Target, a DUF3421 domain-containing protein from Agaricomycetes (possibly a single domain of it): MEHIGAPGFPQMTPPMPQPHFDQQRAAAPTQQAPSSGFRIPLHSSSAFPQRDLAGPPPCHDLDGSPVYIGSAIFDKSVHPCKIGPHLHVPCSVAYGGSEVGHKGRYDLLPFVPDTMEFVRTSQGRIPAGRRPVEGGYEEDGTPLYHAVGSVNGLKVPGKTGTHLGGCNLSFGGGEHVVRDNYEILCWK

Starting binder, a nanobody (VHH) of 121 residues: QVQLVESGGGLVQAGGSLRLSCAASGFTLSGSQVYWYRQAPGKEREWVAAINGGGTPRRYADSVKGRFTISRDNAKNTVYLQMNSLKPEDTAVYYCNVWKLIGPFRWDEYWGQGTQVTVSA

Residues are numbered sequentially along each chain, not by an antibody convention. All structures and all effects on binding described here are computed, not measured.

The site is built from strands, loops and a short helix of the target. The binder's Gln33 (CDR1), Tyr35 (CDR1), Asn52 (CDR2) and Arg59 (CDR2) gather around target Phe38. Its framework residues Trp47 and Asp62, together with Arg59, meet the helix that carries target Asp52 and Leu53. CDR3 covers the rest, including target Pro41, Val78, Arg105 and Tyr137. Each variant is compared with the working design, the best obtained up to that point.

## Variant 1: D108E

With D108E, the binder is predicted to hold the target just as tightly as the starting design does. Binder position 108 lies in CDR3, and neither aspartate nor glutamate makes a lasting contact with the target. The mutation keeps the negative charge and adds one methylene, and although the binder settles somewhat differently, the longer side chain finds no partner. Asp108 is retained.

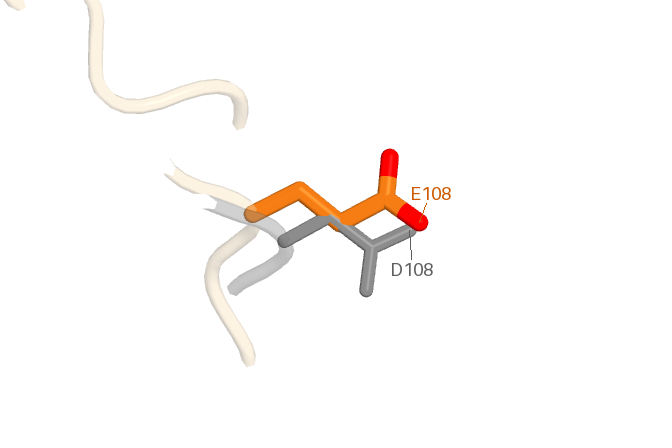
D108E in close-up, with no target residue near enough to draw; in the close-ups the old side chain is gray, the new one orange and target residues blue. Throughout, dashed lines are the polar contacts of just the one model drawn; the discussion ignores those that don't recur across predictions.

## Variant 2: I102S

Set against the working design, I102S is equivalent in predicted binding. A branched hydrophobic side chain in CDR3 gives way to a small polar one, and neither engages the target consistently. On this background the bulk of isoleucine seems dispensable, but serine offers no advantage, so Ile102 stays.

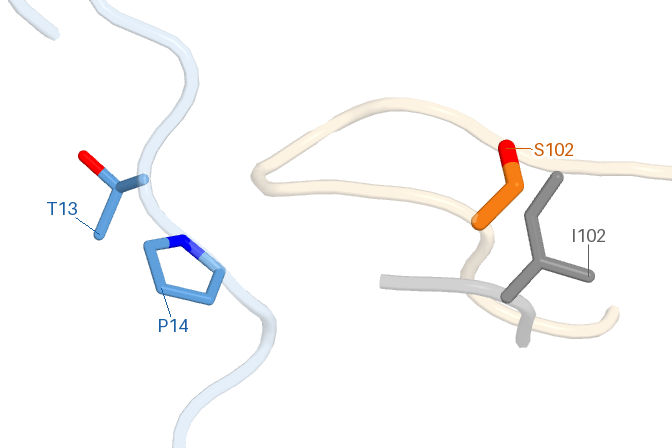
I102S, shown with target Thr13 and Pro14.

## Variant 3: P104T

Were the binder to take on P104T, the expected result would be no real change in binding. Pro104 in CDR3 hydrogen-bonds to target Tyr137 through its backbone. Threonine preserves this bond and also rests against the tyrosine. A main-chain bond can survive a change of side chain, which may explain the tolerance, but the added contact brings no evident benefit. The mutation is not adopted.

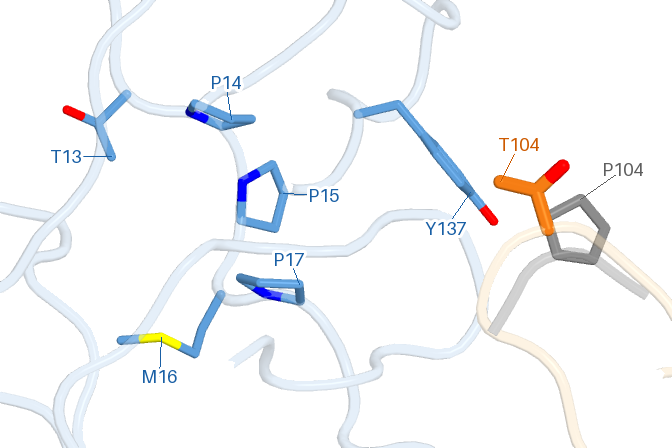
P104T, shown with target Tyr137 and the stretch from Thr13 to Pro17.

## Variant 4: R106I

Following R106I, the binder is predicted to bind about as strongly as before. Arg106 in CDR3 lies against target Ile73 and hydrogen-bonds to Tyr137 and to the backbone of Phe74 and Asp75. Isoleucine has no polar side-chain groups and only grazes Ile73. That these bonds can disappear without a clear cost suggests they contribute less than the structure implies, at least on this background. Arg106 remains in place.

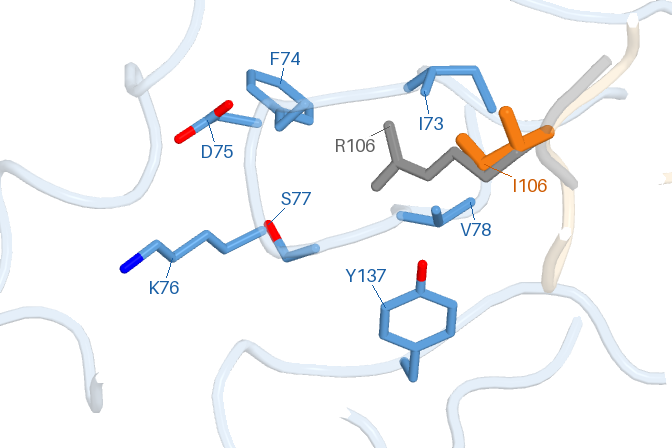
R106I, shown with target Ile73 to Val78 and Tyr137.

## Variant 5: R106F

The main point about R106F is that it weakens the modelled interaction. Phenylalanine maintains the contact with target Ile73 but gives up the hydrogen bonds to Phe74, Asp75 and Tyr137. Isoleucine lacks those bonds too and is tolerated, so their loss alone cannot account for the result. A broad, rigid ring may be harder to accommodate beside this polar loop. The working design is unchanged.

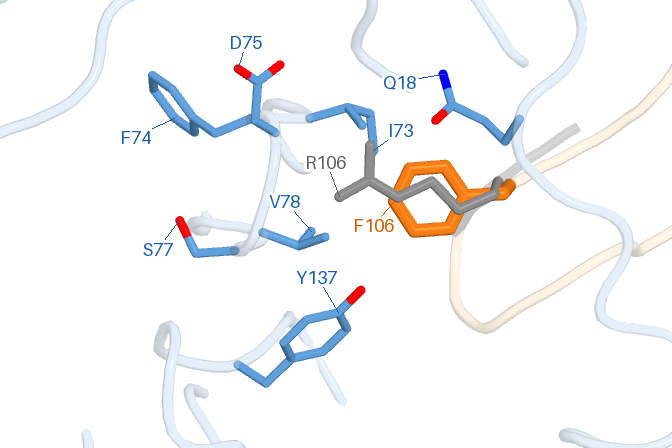
R106F, shown with target residues including Ile73, Phe74, Asp75 and Tyr137.

## Variant 6: G31N

With G31N, the binder appears in the model to bind the target more tightly. Position 31 is in CDR1, and neither glycine nor asparagine touches the target steadily. The binder repositions, however, and its CDR3 residue Glu109 gains a hydrogen bond to target His43. The benefit is therefore probably indirect. Replacing glycine restricts backbone freedom and could favor a different seating, although the contacts do not establish this. G31N is carried forward into the working design.

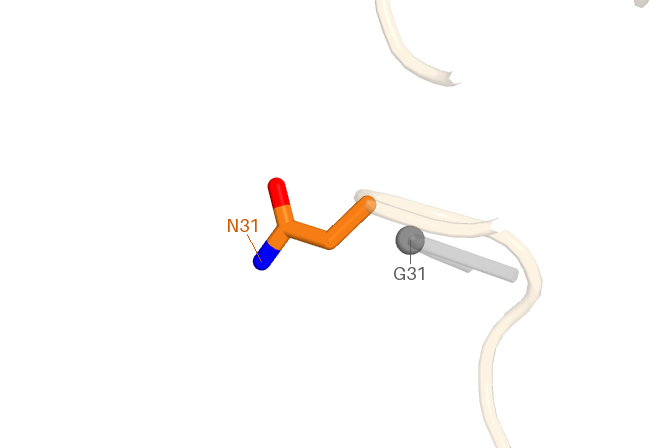
G31N, with no target residue near enough to draw.

## Variant 7: F105Q

Relative to the working design, which now contains Asn31, F105Q gives weaker predicted binding. The binder's Phe105, in CDR3, occupies a pocket lined by target Ser36, Arg39, Ser71, Val78, Gly135, Gly136 and Tyr137. Glutamine still contacts Ser36, Arg39 and Val78, and it forms hydrogen bonds to target Ser71, Asp107 and the backbone of both glycines. It no longer lies against Tyr137, and elsewhere binder Tyr35 parts from target Leu53.

The new bonds apparently do not compensate for the ring. A buried amide must give up its bonds to water, whereas a phenyl group fills space and buries nonpolar surface without that penalty. Phe105 is kept.

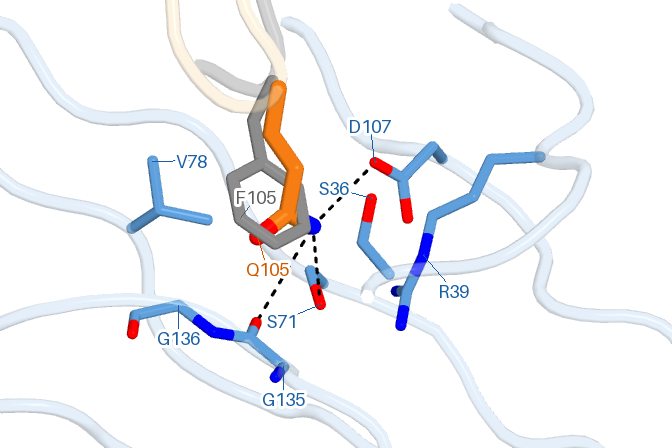
F105Q, shown with target Ser36, Arg39, Ser71, Val78, Asp107, Gly135 and Gly136.

## Variant 8: I102Y

Introducing I102Y would bring a large loss of predicted binding. Like isoleucine, tyrosine has no stable partner on the target, but the contacts of other CDR3 residues rearrange. Binder Trp107 gains packing against target Ile73 and Arg105, while Trp99 leaves target His43 and Arg106 loses its hydrogen bonds to Tyr137 and the Phe74 backbone. The substitution may alter how the whole loop is presented, though these changes do not fully explain the size of the loss. It is rejected.

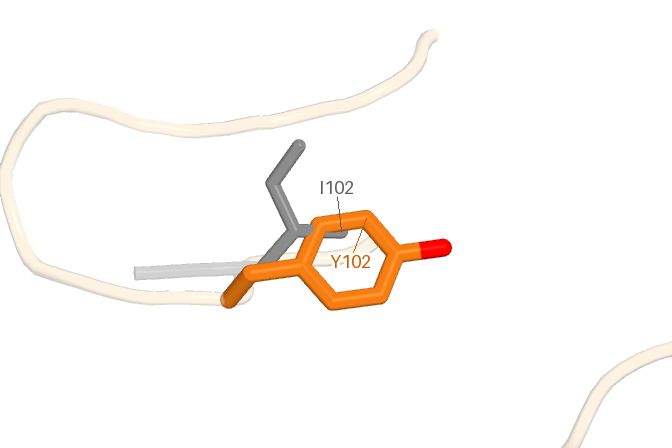
I102Y, with the previous binder superimposed on the new pose and no target residue near enough to draw.

## Variant 9: F105N

Following F105N, the binder is expected to bind far more weakly. The model cannot place this variant on the target with confidence, so no contacts can be assigned to the asparagine. Asparagine is polar like glutamine but shorter, and it would presumably leave still more of the pocket between target Arg39, Val78 and Tyr137 empty. Both substitutions point to binder Phe105 as an anchor, and it is again retained.

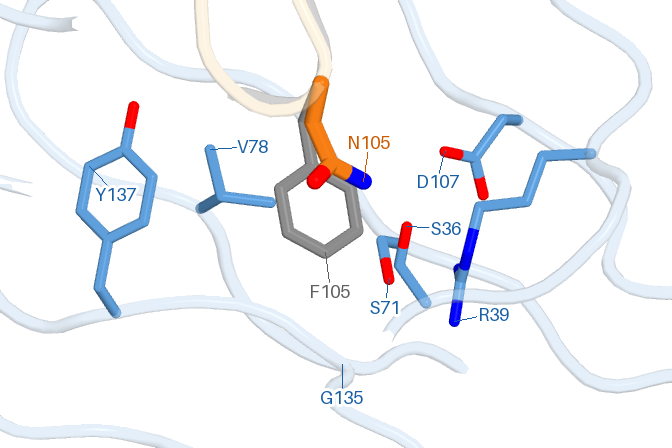
F105N, superimposed on the earlier design's pose and shown with target residues including Arg39, Ser71, Val78 and Tyr137.

## Variant 10: I102N

The notable feature of I102N is that it weakens the predicted interaction. Position 102 again makes no persistent contact, before or after mutation. As the binder moves, target His43 loses both its contact with binder Trp99 and its hydrogen bond with Glu109. Since the small, polar asparagine and the large tyrosine are both unfavorable, bulk alone is an unlikely cause, and an indirect effect on CDR3 is more plausible. Ile102 is preserved.

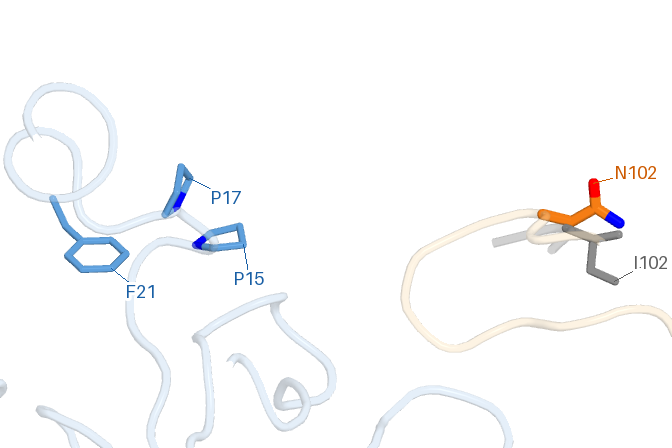
I102N, shown with target Pro15, Pro17 and Phe21.

## Variant 11: D108E

With D108E, now made on the Asn31 background, the binder is predicted to bind less tightly. Neither acidic residue engages the target, and although the binder's placement changes, the contacts offer no explanation. The same mutation is neutral in the starting design, so even a conservative exchange can depend on the rest of the sequence. Asp108 stays.

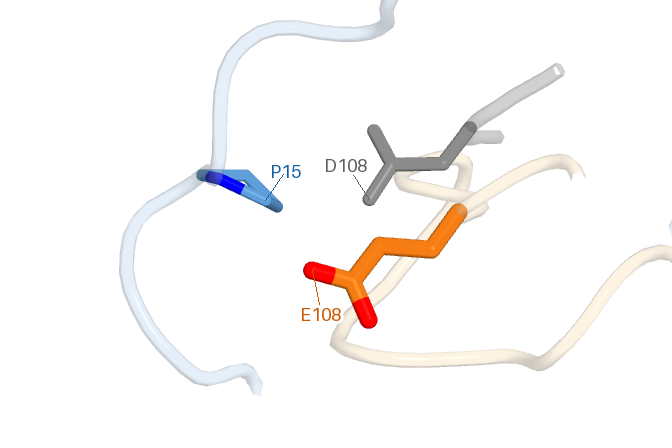
D108E on the Asn31 background, shown with target Pro15.

## Variant 12: E109D

Compared with the working design, E109D is weaker in the model. Shortening this CDR3 side chain by one methylene replaces its hydrogen bond to target His43 with a salt bridge to target Arg105, and the binder shifts. A salt bridge is not necessarily a gain, particularly where water competes for both charges. The outcome suggests that the reach of glutamate toward His43 suits this site better, and Glu109 is kept.

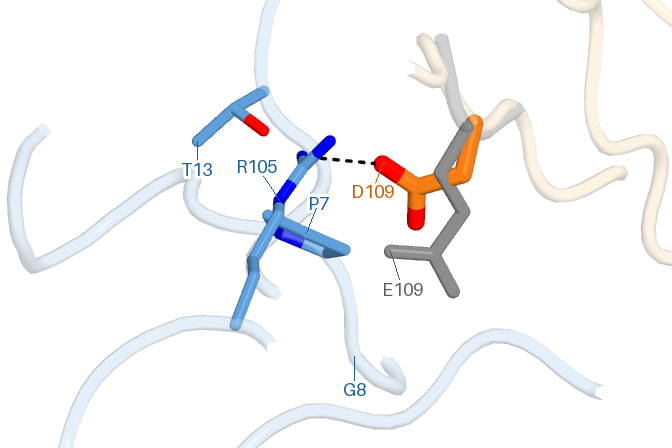
E109D, with the previous binder superimposed on the new pose, shown with target Pro7, Gly8, Thr13 and Arg105.

## Variant 13: G103R

If the binder carried G103R, the predicted consequence would be a loss of binding. Neither glycine nor arginine at this CDR3 position forms a regular contact with the target. As with I102N, binder Trp99 and Glu109 both disengage from target His43. Glycine can adopt backbone angles that other residues disfavor, and the loop may rely on this just ahead of Pro104 and Phe105. The mutation is discarded.

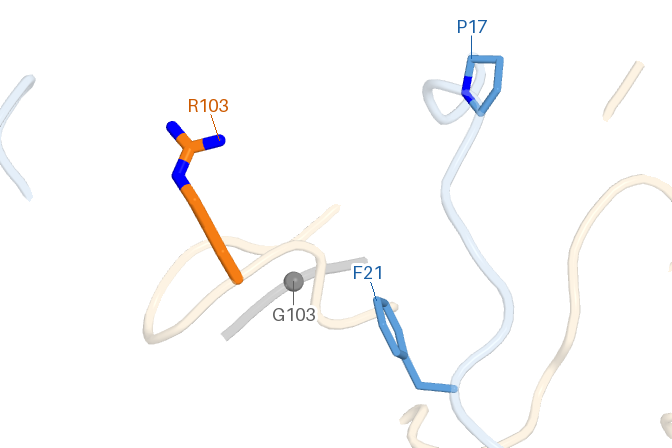
G103R, shown with target Pro17 and Phe21.

## Variant 14: I102S

Following I102S, this time with Asn31 present, the modelled binding is weaker. Position 102 still has no consistent contact of its own. In the altered pose, binder Asp62 gains packing against target Asp52 and Trp99 against target Arg105, while Tyr35 separates from target Leu53. Serine is tolerated in the starting design, whereas serine, asparagine and tyrosine are all unfavorable after G31N. The newer arrangement may depend more on Ile102, for reasons the contacts leave open, and the isoleucine remains.

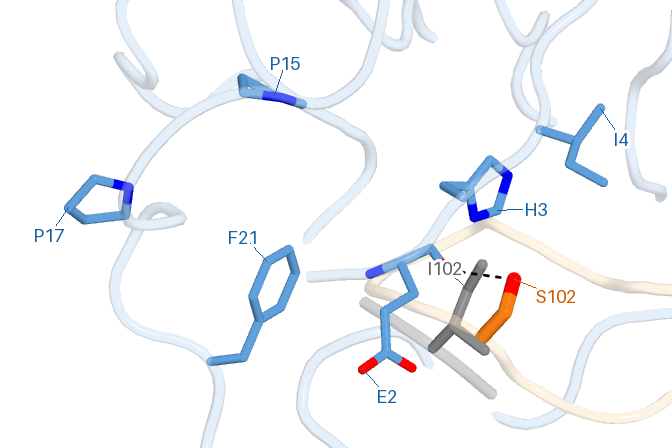
I102S on the Asn31 background, shown with target Glu2 to Ile4, Pro15, Pro17 and Phe21.

## Variant 15: G26L

What stands out about G26L is that it leaves the predicted interaction essentially unaltered. Position 26, at the beginning of CDR1, makes no sustained contact as either glycine or leucine. The binder adjusts and its Asp62 comes to lie against target Asp52, with no net benefit. Unlike G31N, this replacement of a CDR1 glycine is not carried forward.

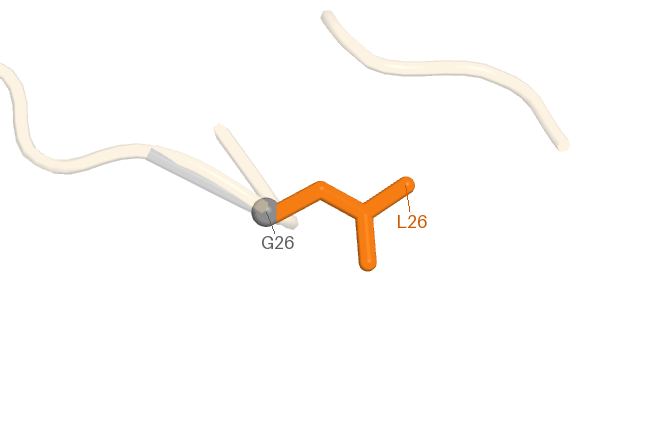
G26L, with the previous binder superimposed on the new pose and no target residue near enough to draw.

## Variant 16: R106Q

With R106Q, the binder is computed to hold the target less tightly. In the working design, Arg106 contacts target Ile73 and hydrogen-bonds to Tyr137 and the Phe74 backbone. The shorter, uncharged glutamine keeps none of these interactions and only brushes target Phe21. Binder Trp99 and Glu109 also lose hold of target His43. Given that isoleucine is tolerated here, albeit on the starting background, this wider disturbance may matter more than the missing arginine bonds. Arg106 is retained.

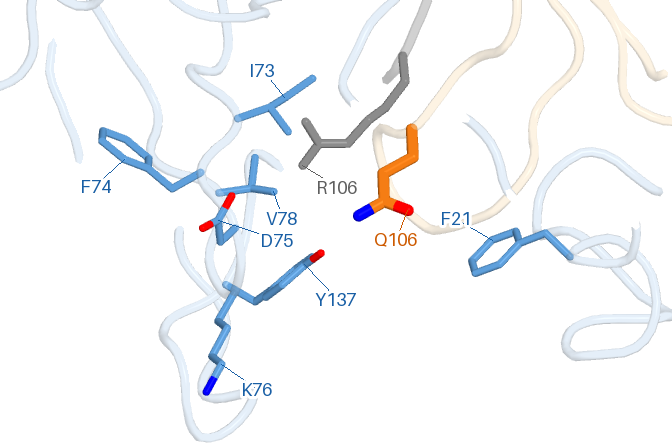
R106Q, shown with target residues including Phe21, Ile73, Phe74, Asp75 and Tyr137.

## Variant 17: P57D

Against the working design, P57D gives stronger predicted binding. Pro57 in CDR2 has no lasting contact with the target, whereas aspartate lies against target Phe38. As the binder resettles, its Arg59 regains the contact with Phe38 seen in the starting design, and Asp62 packs against target Asp52. The Asp62 contact also arises with G26L and the later I102S, neither of which helps, so fuller enclosure of Phe38 is the likelier cause. Aspartate is not an obvious partner for a phenyl ring, and the gain may owe as much to relieving proline's backbone constraint as to the new side chain. P57D is carried forward.

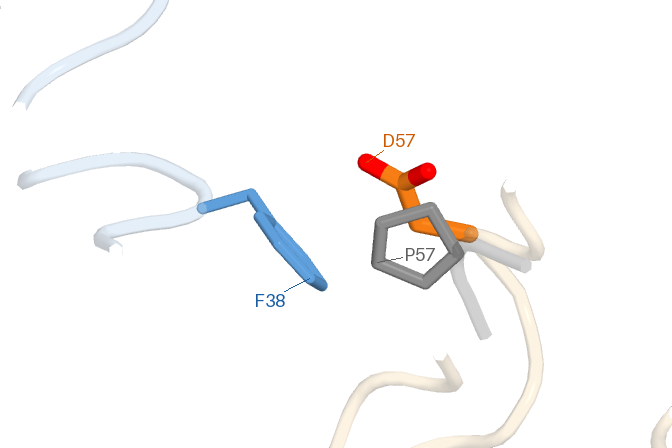
P57D, shown with target Phe38.

## Final design

The best design overall combines G31N and P57D. It is predicted to bind far better than the starting nanobody, and its interface is modelled with confidence.

Final sequence: QVQLVESGGGLVQAGGSLRLSCAASGFTLSNSQVYWYRQAPGKEREWVAAINGGGTDRRYADSVKGRFTISRDNAKNTVYLQMNSLKPEDTAVYYCNVWKLIGPFRWDEYWGQGTQVTVSA

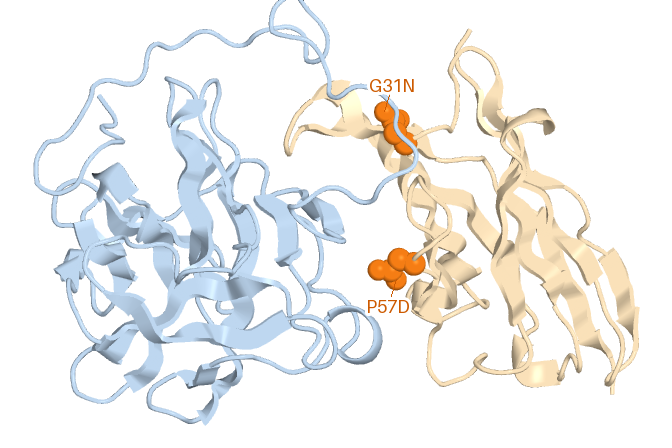
The final complex, with the target in pale blue, the binder in pale orange and the side chains that differ from the start as orange spheres.

## What the predictions favor at this site

The clearest preference is for a large hydrophobic ring at binder position 105, filling the pocket around target Arg39, Val78, Gly135, Gly136 and Tyr137. Polar amides are poor substitutes, even when they form hydrogen bonds. The predictions also favor surrounding target Phe38, which in the final design is met by binder Gln33, Tyr35, Asn52, Asp57 and Arg59. At target His43, they favor a glutamate at binder position 109 with Trp99 alongside, since every variant that gives up either contact is predicted to be weaker.

Binder Trp47 and Asp62 at the target's Asp52 and Leu53 helix, and Trp107 at target Pro41 and Arg105, complete the interface, but these positions are not varied. Arginine is a reasonable choice at binder position 106, where isoleucine is tolerated on the starting background and phenylalanine and glutamine are best avoided. Position 104 accepts proline or threonine in the starting design, both of which keep the backbone bond to target Tyr137.

Residues without direct contacts matter as well. The predictions favor asparagine over glycine at binder position 31 and, once it is present, leaving Ile102, Gly103 and Asp108 as they are. A CDR3 position that does not touch this target should not be assumed free to change.